# Changing a helical minibinder against FliT

An arginine ringed by binder glutamates stood out on the helical surface of the target, protein FliT from Marinobacterium. The binder, 85 residues long, laid two helices along that surface. Nothing was tested at the bench: all structures and effects on binding were predicted by a model.

Target sequence: MKPIQECALRLLQSTLALVDAAKAGELSSIDSIQQQRQHLIAELDLLSHQPDDEETLLQIRRIIEQSRELENQASSLLQQQRDEANRTLSKLKVSKKARKAYGEF

Starting binder: SEESEEEIKEKIIEALDRIIEALEKAEEALEEIEELLEELEELEEEGEEEAEEIMQEIPKKFKELKKFMRAYNEALRILIKILRQ

Folding the sequences together gives this model.
Amino acid sequence: MKPIQECALRLLQSTLALVDAAKAGELSSIDSIQQQRQHLIAELDLLSHQPDDEETLLQIRRIIEQSRELENQASSLLQQQRDEANRTLSKLKVSKKARKAYGEF
Amino acid sequence: SEESEEEIKEKIIEALDRIIEALEKAEEALEEIEELLEELEELEEEGEEEAEEIMQEIPKKFKELKKFMRAYNEALRILIKILRQ
């Protein structure tokens, strides 16, 4: 297995771990995993300057496709949390306005 | 010194927006890499000049991915700091 393919697989595995940690709400794990992913992507950037054969590039494409699907899952989970935070904030502002309106009677 | 519940919630939303934007940009970079690799896979032996041009573009997309991952991690650390206070 070529170094760039091994690095891409490690990125995929860490991205799966990120999705799992996000579902579990484990913020310390998320931070650690993201630091690892940042390191792996810097390694991929460096390795991508070297020529690779077609079979290696095909395998990397398949790994990238799987990583994109996991990134979309992570983004969807975070959008869901942002939308919930926005709903909570909106309810808080409505309650504040109601108290002010009644208190001014 | 003391922040209201509304101010804390607004900061959380801002950090989440930054994280989501960075993830979306990272996914776009991955999509571009996948497309370049697919183009490379479809070329035959006679496409050597086209293949070399595509191969020169792939590192540029990994460099973009690296940039967006740094932006993600910066926003994530802000969020973690907010949630721990």

Each round changed the baseline, meaning the best binder up to that point.

## Round 1: E31R, L37V, E41D

Binder E31 had formed a salt bridge with target R68, and E41 with target R61. Binder L37 had rested against target L57, I60 and R61.

With these changes, the binder was expected to bind far less tightly, and they were dropped. Both salt bridges disappeared, V37 no longer reached target I60, and D41 sat near the like-charged target E54. Poorer charge pairing and thinner packing probably both contributed.

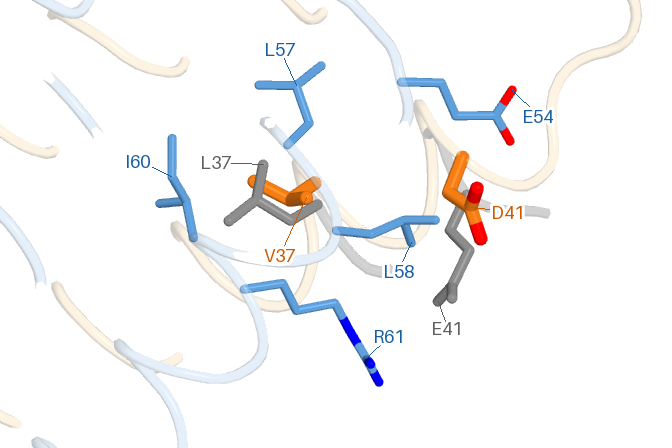
L37V and E41D near target E54, L57, I60 and R61, with old side chains gray, new ones orange and target residues blue. Each close-up shows one of several predicted models, with close polar atoms joined by dashes; the text counts only contacts that most of the models share.

## Round 2: E6V, L76A, L83G

Binder E6 had touched target L89 and L92 and paired with K96. Binder L76 had met target I30 and Q34, while L83 lay against target L27.

Relative to the baseline, predicted binding was about unchanged, so the starting design stayed. V6 kept the leucine contacts without the salt bridge, A76 only grazed the target, and G83 had no stable contact. These outlying positions seemed forgiving.

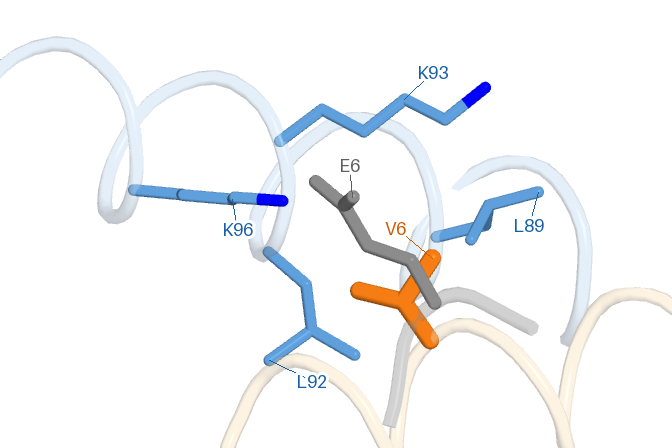
E6V beside target L89, L92, K93 and K96.

## Round 3: L16Y, E52K, M69N

Binder L16 had leaned on target R82, and M69 on target R37, Q38 and I41. Binder E52 had no consistent partner.

The model's call was better, and this became the baseline. N69 hydrogen-bonded to target Q34, R37 and Q38 while still touching I41. Y16 added target Q81, and K52 stayed unengaged. A small amide plausibly suited that polar patch better than methionine, though no change was tried alone.

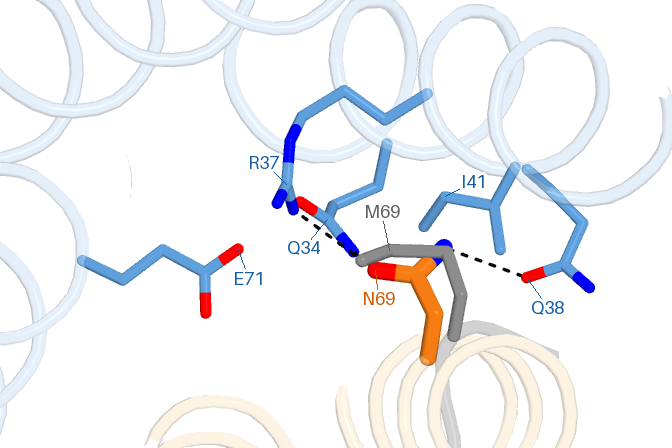
M69N among target Q34, R37, Q38 and I41.

## Round 4: D17I, I20Q, F62Y

Binder D17 had paired with target R82, and I20 had nestled against target L78, Q79 and R82. Binder F62 had covered target L44, D45 and S48.

Through these changes, predicted affinity fell, and the baseline stood. I17 touched R82 but could not pair with its charge, Q20 made only glancing contact, and Y62 kept phenylalanine's partners. The losses around target R82 were the likeliest cause.

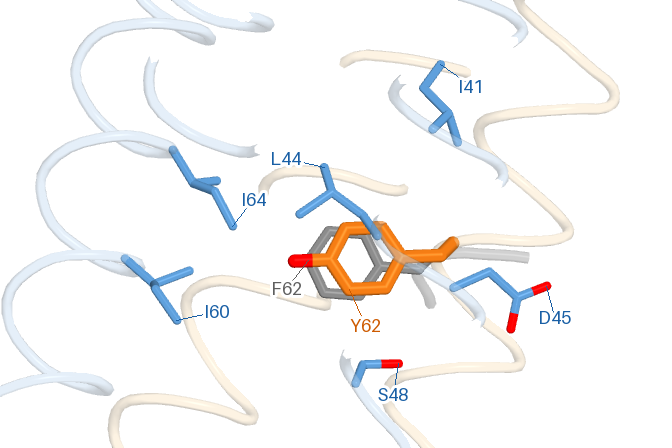
F62Y against target L44, D45 and S48.

## Round 5: E44M

Binder E44 had made no lasting contact with the target.

Modelled binding of the variant came out roughly level with the baseline, and it was not kept. M44 reached target D53 and E54, acidic neighbors that probably offered a greasy side chain little.

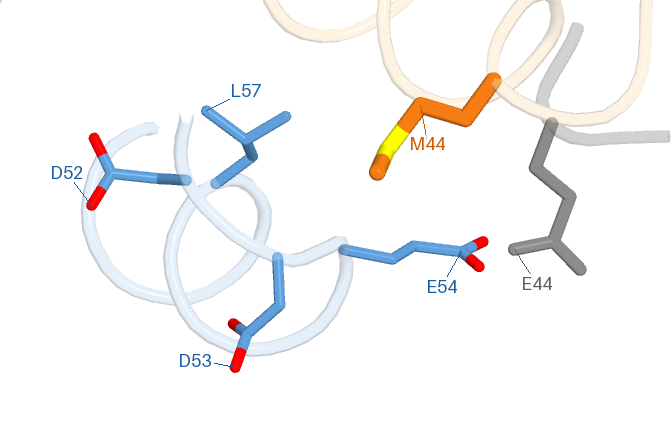
E44M near target D53, E54 and L57.

## Round 6: R77N

Binder R77 had formed a salt bridge with target D31 and a hydrogen bond with target Q35.

The R77N form was predicted to grip the target less tightly, so arginine stayed. N77 scarcely reached D31, and both interactions were gone. This lone change suggested that the position needed arginine's length, its positive charge, or both.

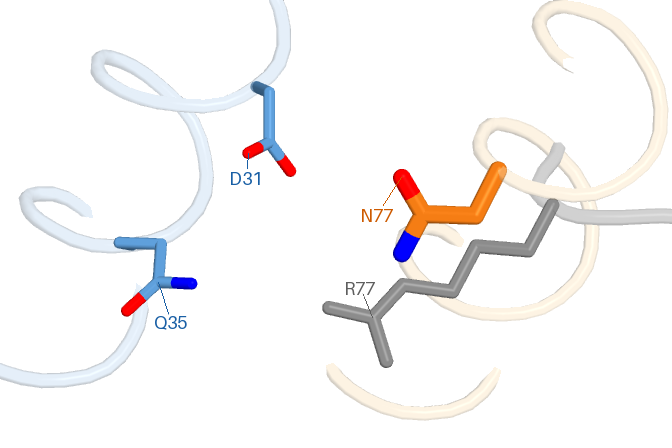
R77N opposite target D31 and Q35.

## Round 7: E31T

In this baseline, binder E31 had lain against target R68 without a salt bridge.

With E31T, the binder was expected to bind about as tightly, and the change was set aside. T31 only brushed R68. That contact apparently mattered little, hinting that round 1's loss came from its other changes or from placing arginine beside arginine.

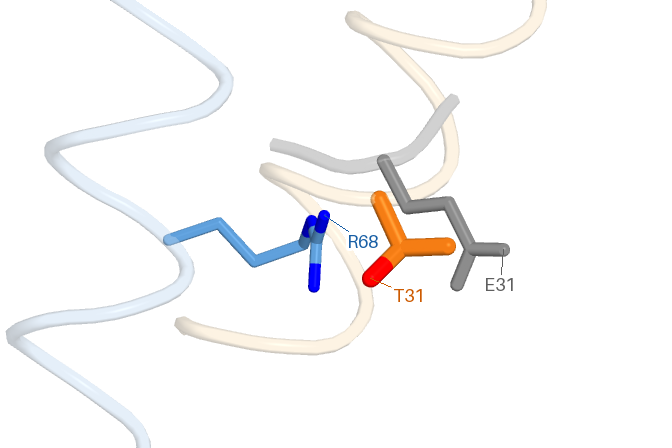
E31T next to target R68.

## Round 8: K9N, L30V, P59H

Binder K9 had hydrogen-bonded to target N86 and touched L89. Binder L30 had contacted target I64, R68 and E71, and P59 had sat on target S48 and H49.

Against the baseline, predicted binding deteriorated sharply, and the set was discarded. N9 lost the hydrogen bond, and V30 retained only R68. H59 gained hydrogen bonds to target D45, S48 and H49, but these did not rescue the design. The shorter side chains at 9 and 30 may have been responsible, although the histidine could not be cleared.

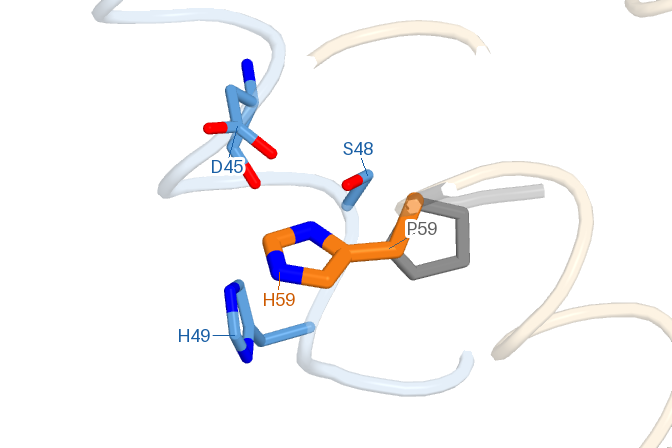
P59H with target D45, S48 and H49.

## Round 9: I13A

Binder I13 had rested on target A85 and N86.

The computed verdict was no real difference, and isoleucine remained. A13 made just faint contact with target R82 and N86, so bulk here seemed dispensable.

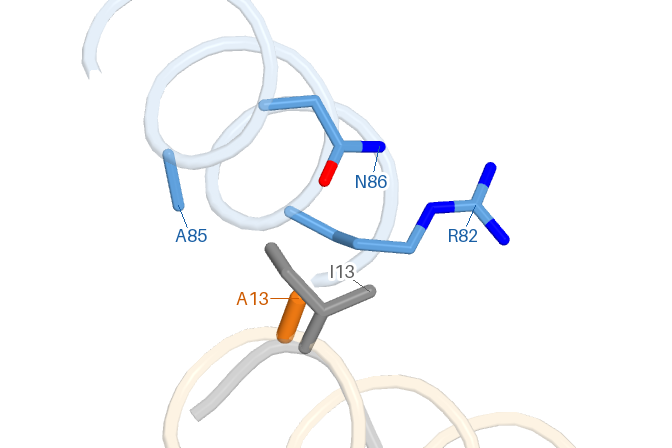
I13A facing target R82, A85 and N86.

## Round 10: N73I

Binder N73 had hydrogen-bonded to target Q34 and Q38.

With this single change, predicted affinity rose, giving a new baseline. I73 packed against target Q34, Q35 and Q38. Glutamines have nonpolar stems, and covering them may have been worth more than the lost hydrogen bonds, especially with binder N69 already supplying a polar partner. Isoleucine also favors helices more than asparagine does.

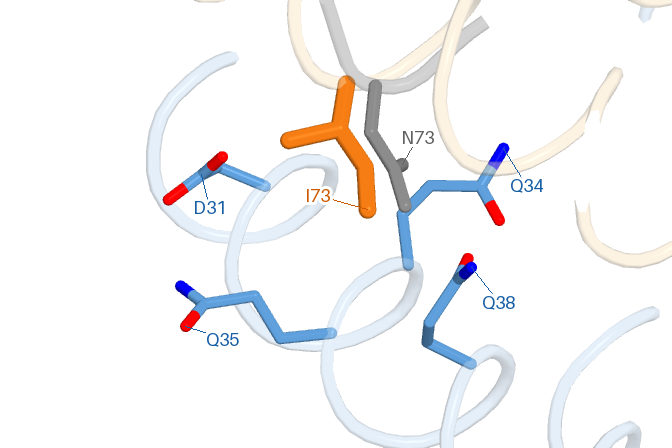
N73I among target D31, Q34, Q35 and Q38.

## Round 11: A29T, E41I, M55H

Binder A29 had no regular target contact, E41 had paired with target R61, and M55 had skimmed target S48, Q50 and P51.

Predicted binding showed near parity with the baseline, which was retained. I41 of the binder traded the salt bridge for packing on target E54, L57 and L58. H55 settled on target P51, and T29 remained uninvolved. New packing may have offset the lost pairing, something round 1's short aspartate probably could not do.

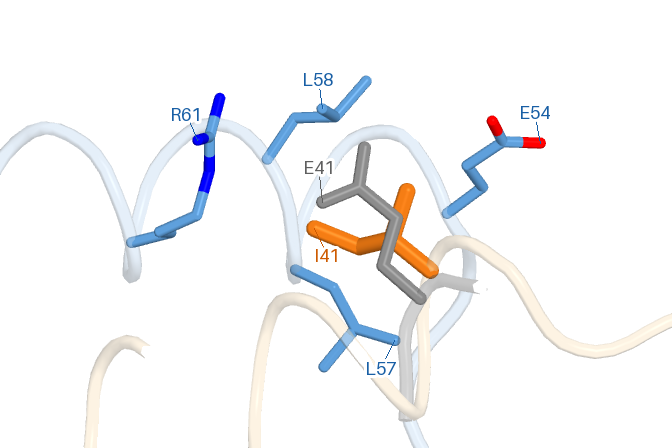
E41I beside target E54, L57, L58 and R61.

## Round 12: E34A

Binder E34 had touched target I64 and E65 and formed a salt bridge with R68.

The E34A form was modelled to hold the target about as tightly, and was not adopted. A34 lost the bridge and made only light contacts, while binder I33 picked up target I64. Removing an acid beside target E65 may also have compensated.

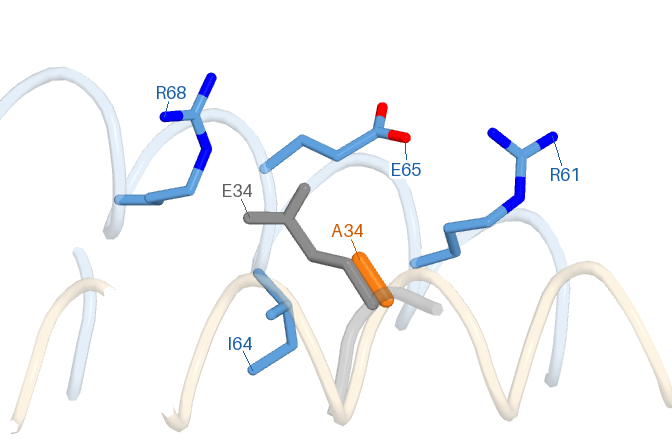
E34A near target R61, I64, E65 and R68.

## Round 13: E5M

Binder E5 had no persistent partner in this baseline.

With E5M, expected binding was much the same, and the baseline held. M5 found no partner either, which probably explained the indifference.

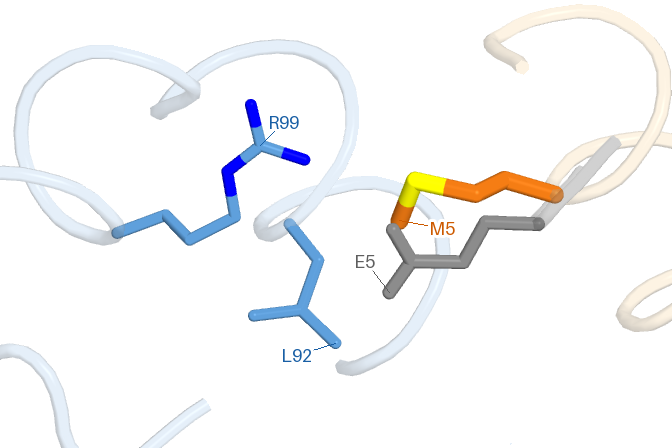
E5M with target L92 and R99.

## Round 14: I19A, E45K, L83V

Binder I19 had lightly touched target L78, and L83 had just reached target L27. Binder E45 had no steady partner.

Compared with the baseline, predicted binding weakened, and the changes were rejected. K45 gained a salt bridge to target E54, A19 still grazed L78, and V83 lost contact. The contacts did not explain this well. Since glycine at 83 had been tolerated in round 2, weaker internal support from A19 was one possibility.

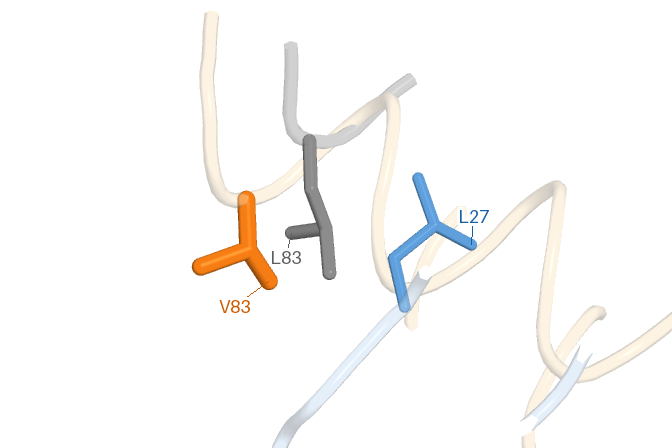
L83V near target L27.

## Round 15: E45K, K63R, Y72S

Binder E45 still had no steady partner, K63 had paired with target D45, and Y72 had lain across target I30, Q34 and L78.

The prediction came back better, and all three changes were kept. K45 touched target E54, R63 preserved the salt bridge, and S72 hydrogen-bonded to target Q34. Swapping a bulky ring for a small hydroxyl may have eased the fit. No change could take sole credit, and E45K had also appeared in the weaker round 14 design.

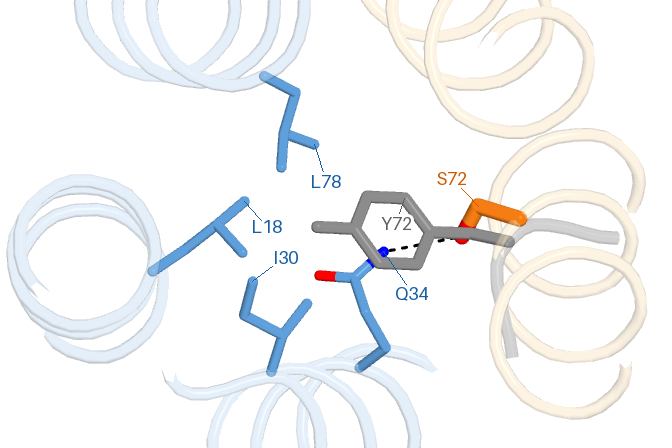
Y72S with target I30, Q34 and L78.

## Round 16: D17I, A26L, K45L

Binder D17 had paired with target R82, A26 had brushed target E71, and K45 had touched target E54.

Through these changes, predicted affinity fell steeply, and they were discarded. The binder shifted on the target: I17 had no stable contact, L26 grazed target S75, and L45 met the distant target K96. Losing the R82 bridge or crowding position 26 might have dislodged it.

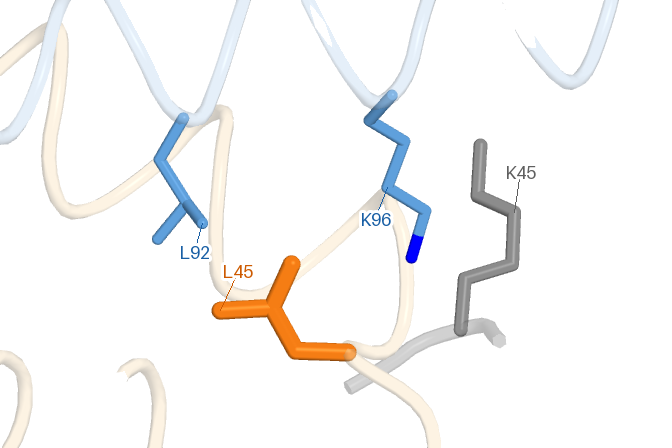
K45L with target L92 and K96, the old binder overlaid on the new pose.

## The resulting binder

The best design came from round 15 and carried L16Y, E45K, E52K, K63R, M69N, Y72S and N73I. It was predicted to bind far better than the start, with a confidently modelled interface.

Final binder: SEESEEEIKEKIIEAYDRIIEALEKAEEALEEIEELLEELEELEKEGEEEAKEIMQEIPKKFRELKKFNRASIEALRILIKILRQ

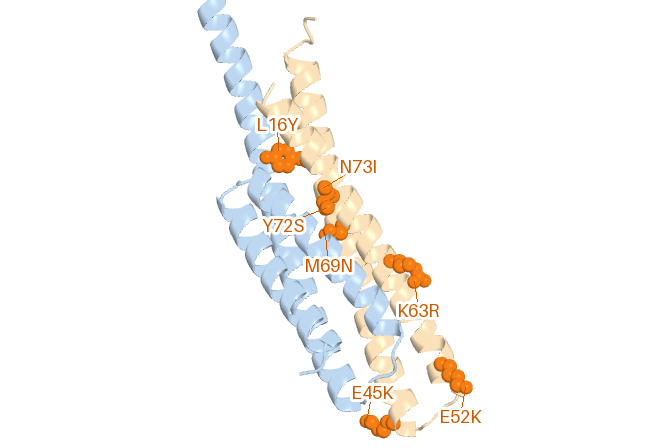
The whole final complex, with the target pale blue, the binder pale orange and side chains differing from the start as orange spheres.

## What FliT wanted from a binder

The predictions favored a mixed surface around target Q34, Q35 and Q38. The clearest evidence supported isoleucine at binder position 73 and arginine at 77, facing target D31, since each was tested alone. Small polar residues at 69 and 72, tyrosine at 16 and arginine at 63 belonged to improved designs, but only in combination.

Along the first helix, the predictions favored keeping an acid at 17 for target R82, because both designs with D17I fared worse, though it never changed alone. Full-sized hydrophobic side chains at 20, 30 and 37 and lysine at 9 had similarly indirect support. Position 41 appeared to accept either glutamate for target R61 or isoleucine for the neighboring leucines, while binder positions 5, 13, 31, 34 and 44 tolerated the substitutions tried.

The modelled results argued against shortening those hydrophobic side chains, removing the partners of target D31 and R82, or bringing like charges together. They also cautioned against trusting a new hydrogen bond or salt bridge on sight, since several appeared in designs predicted to bind worse.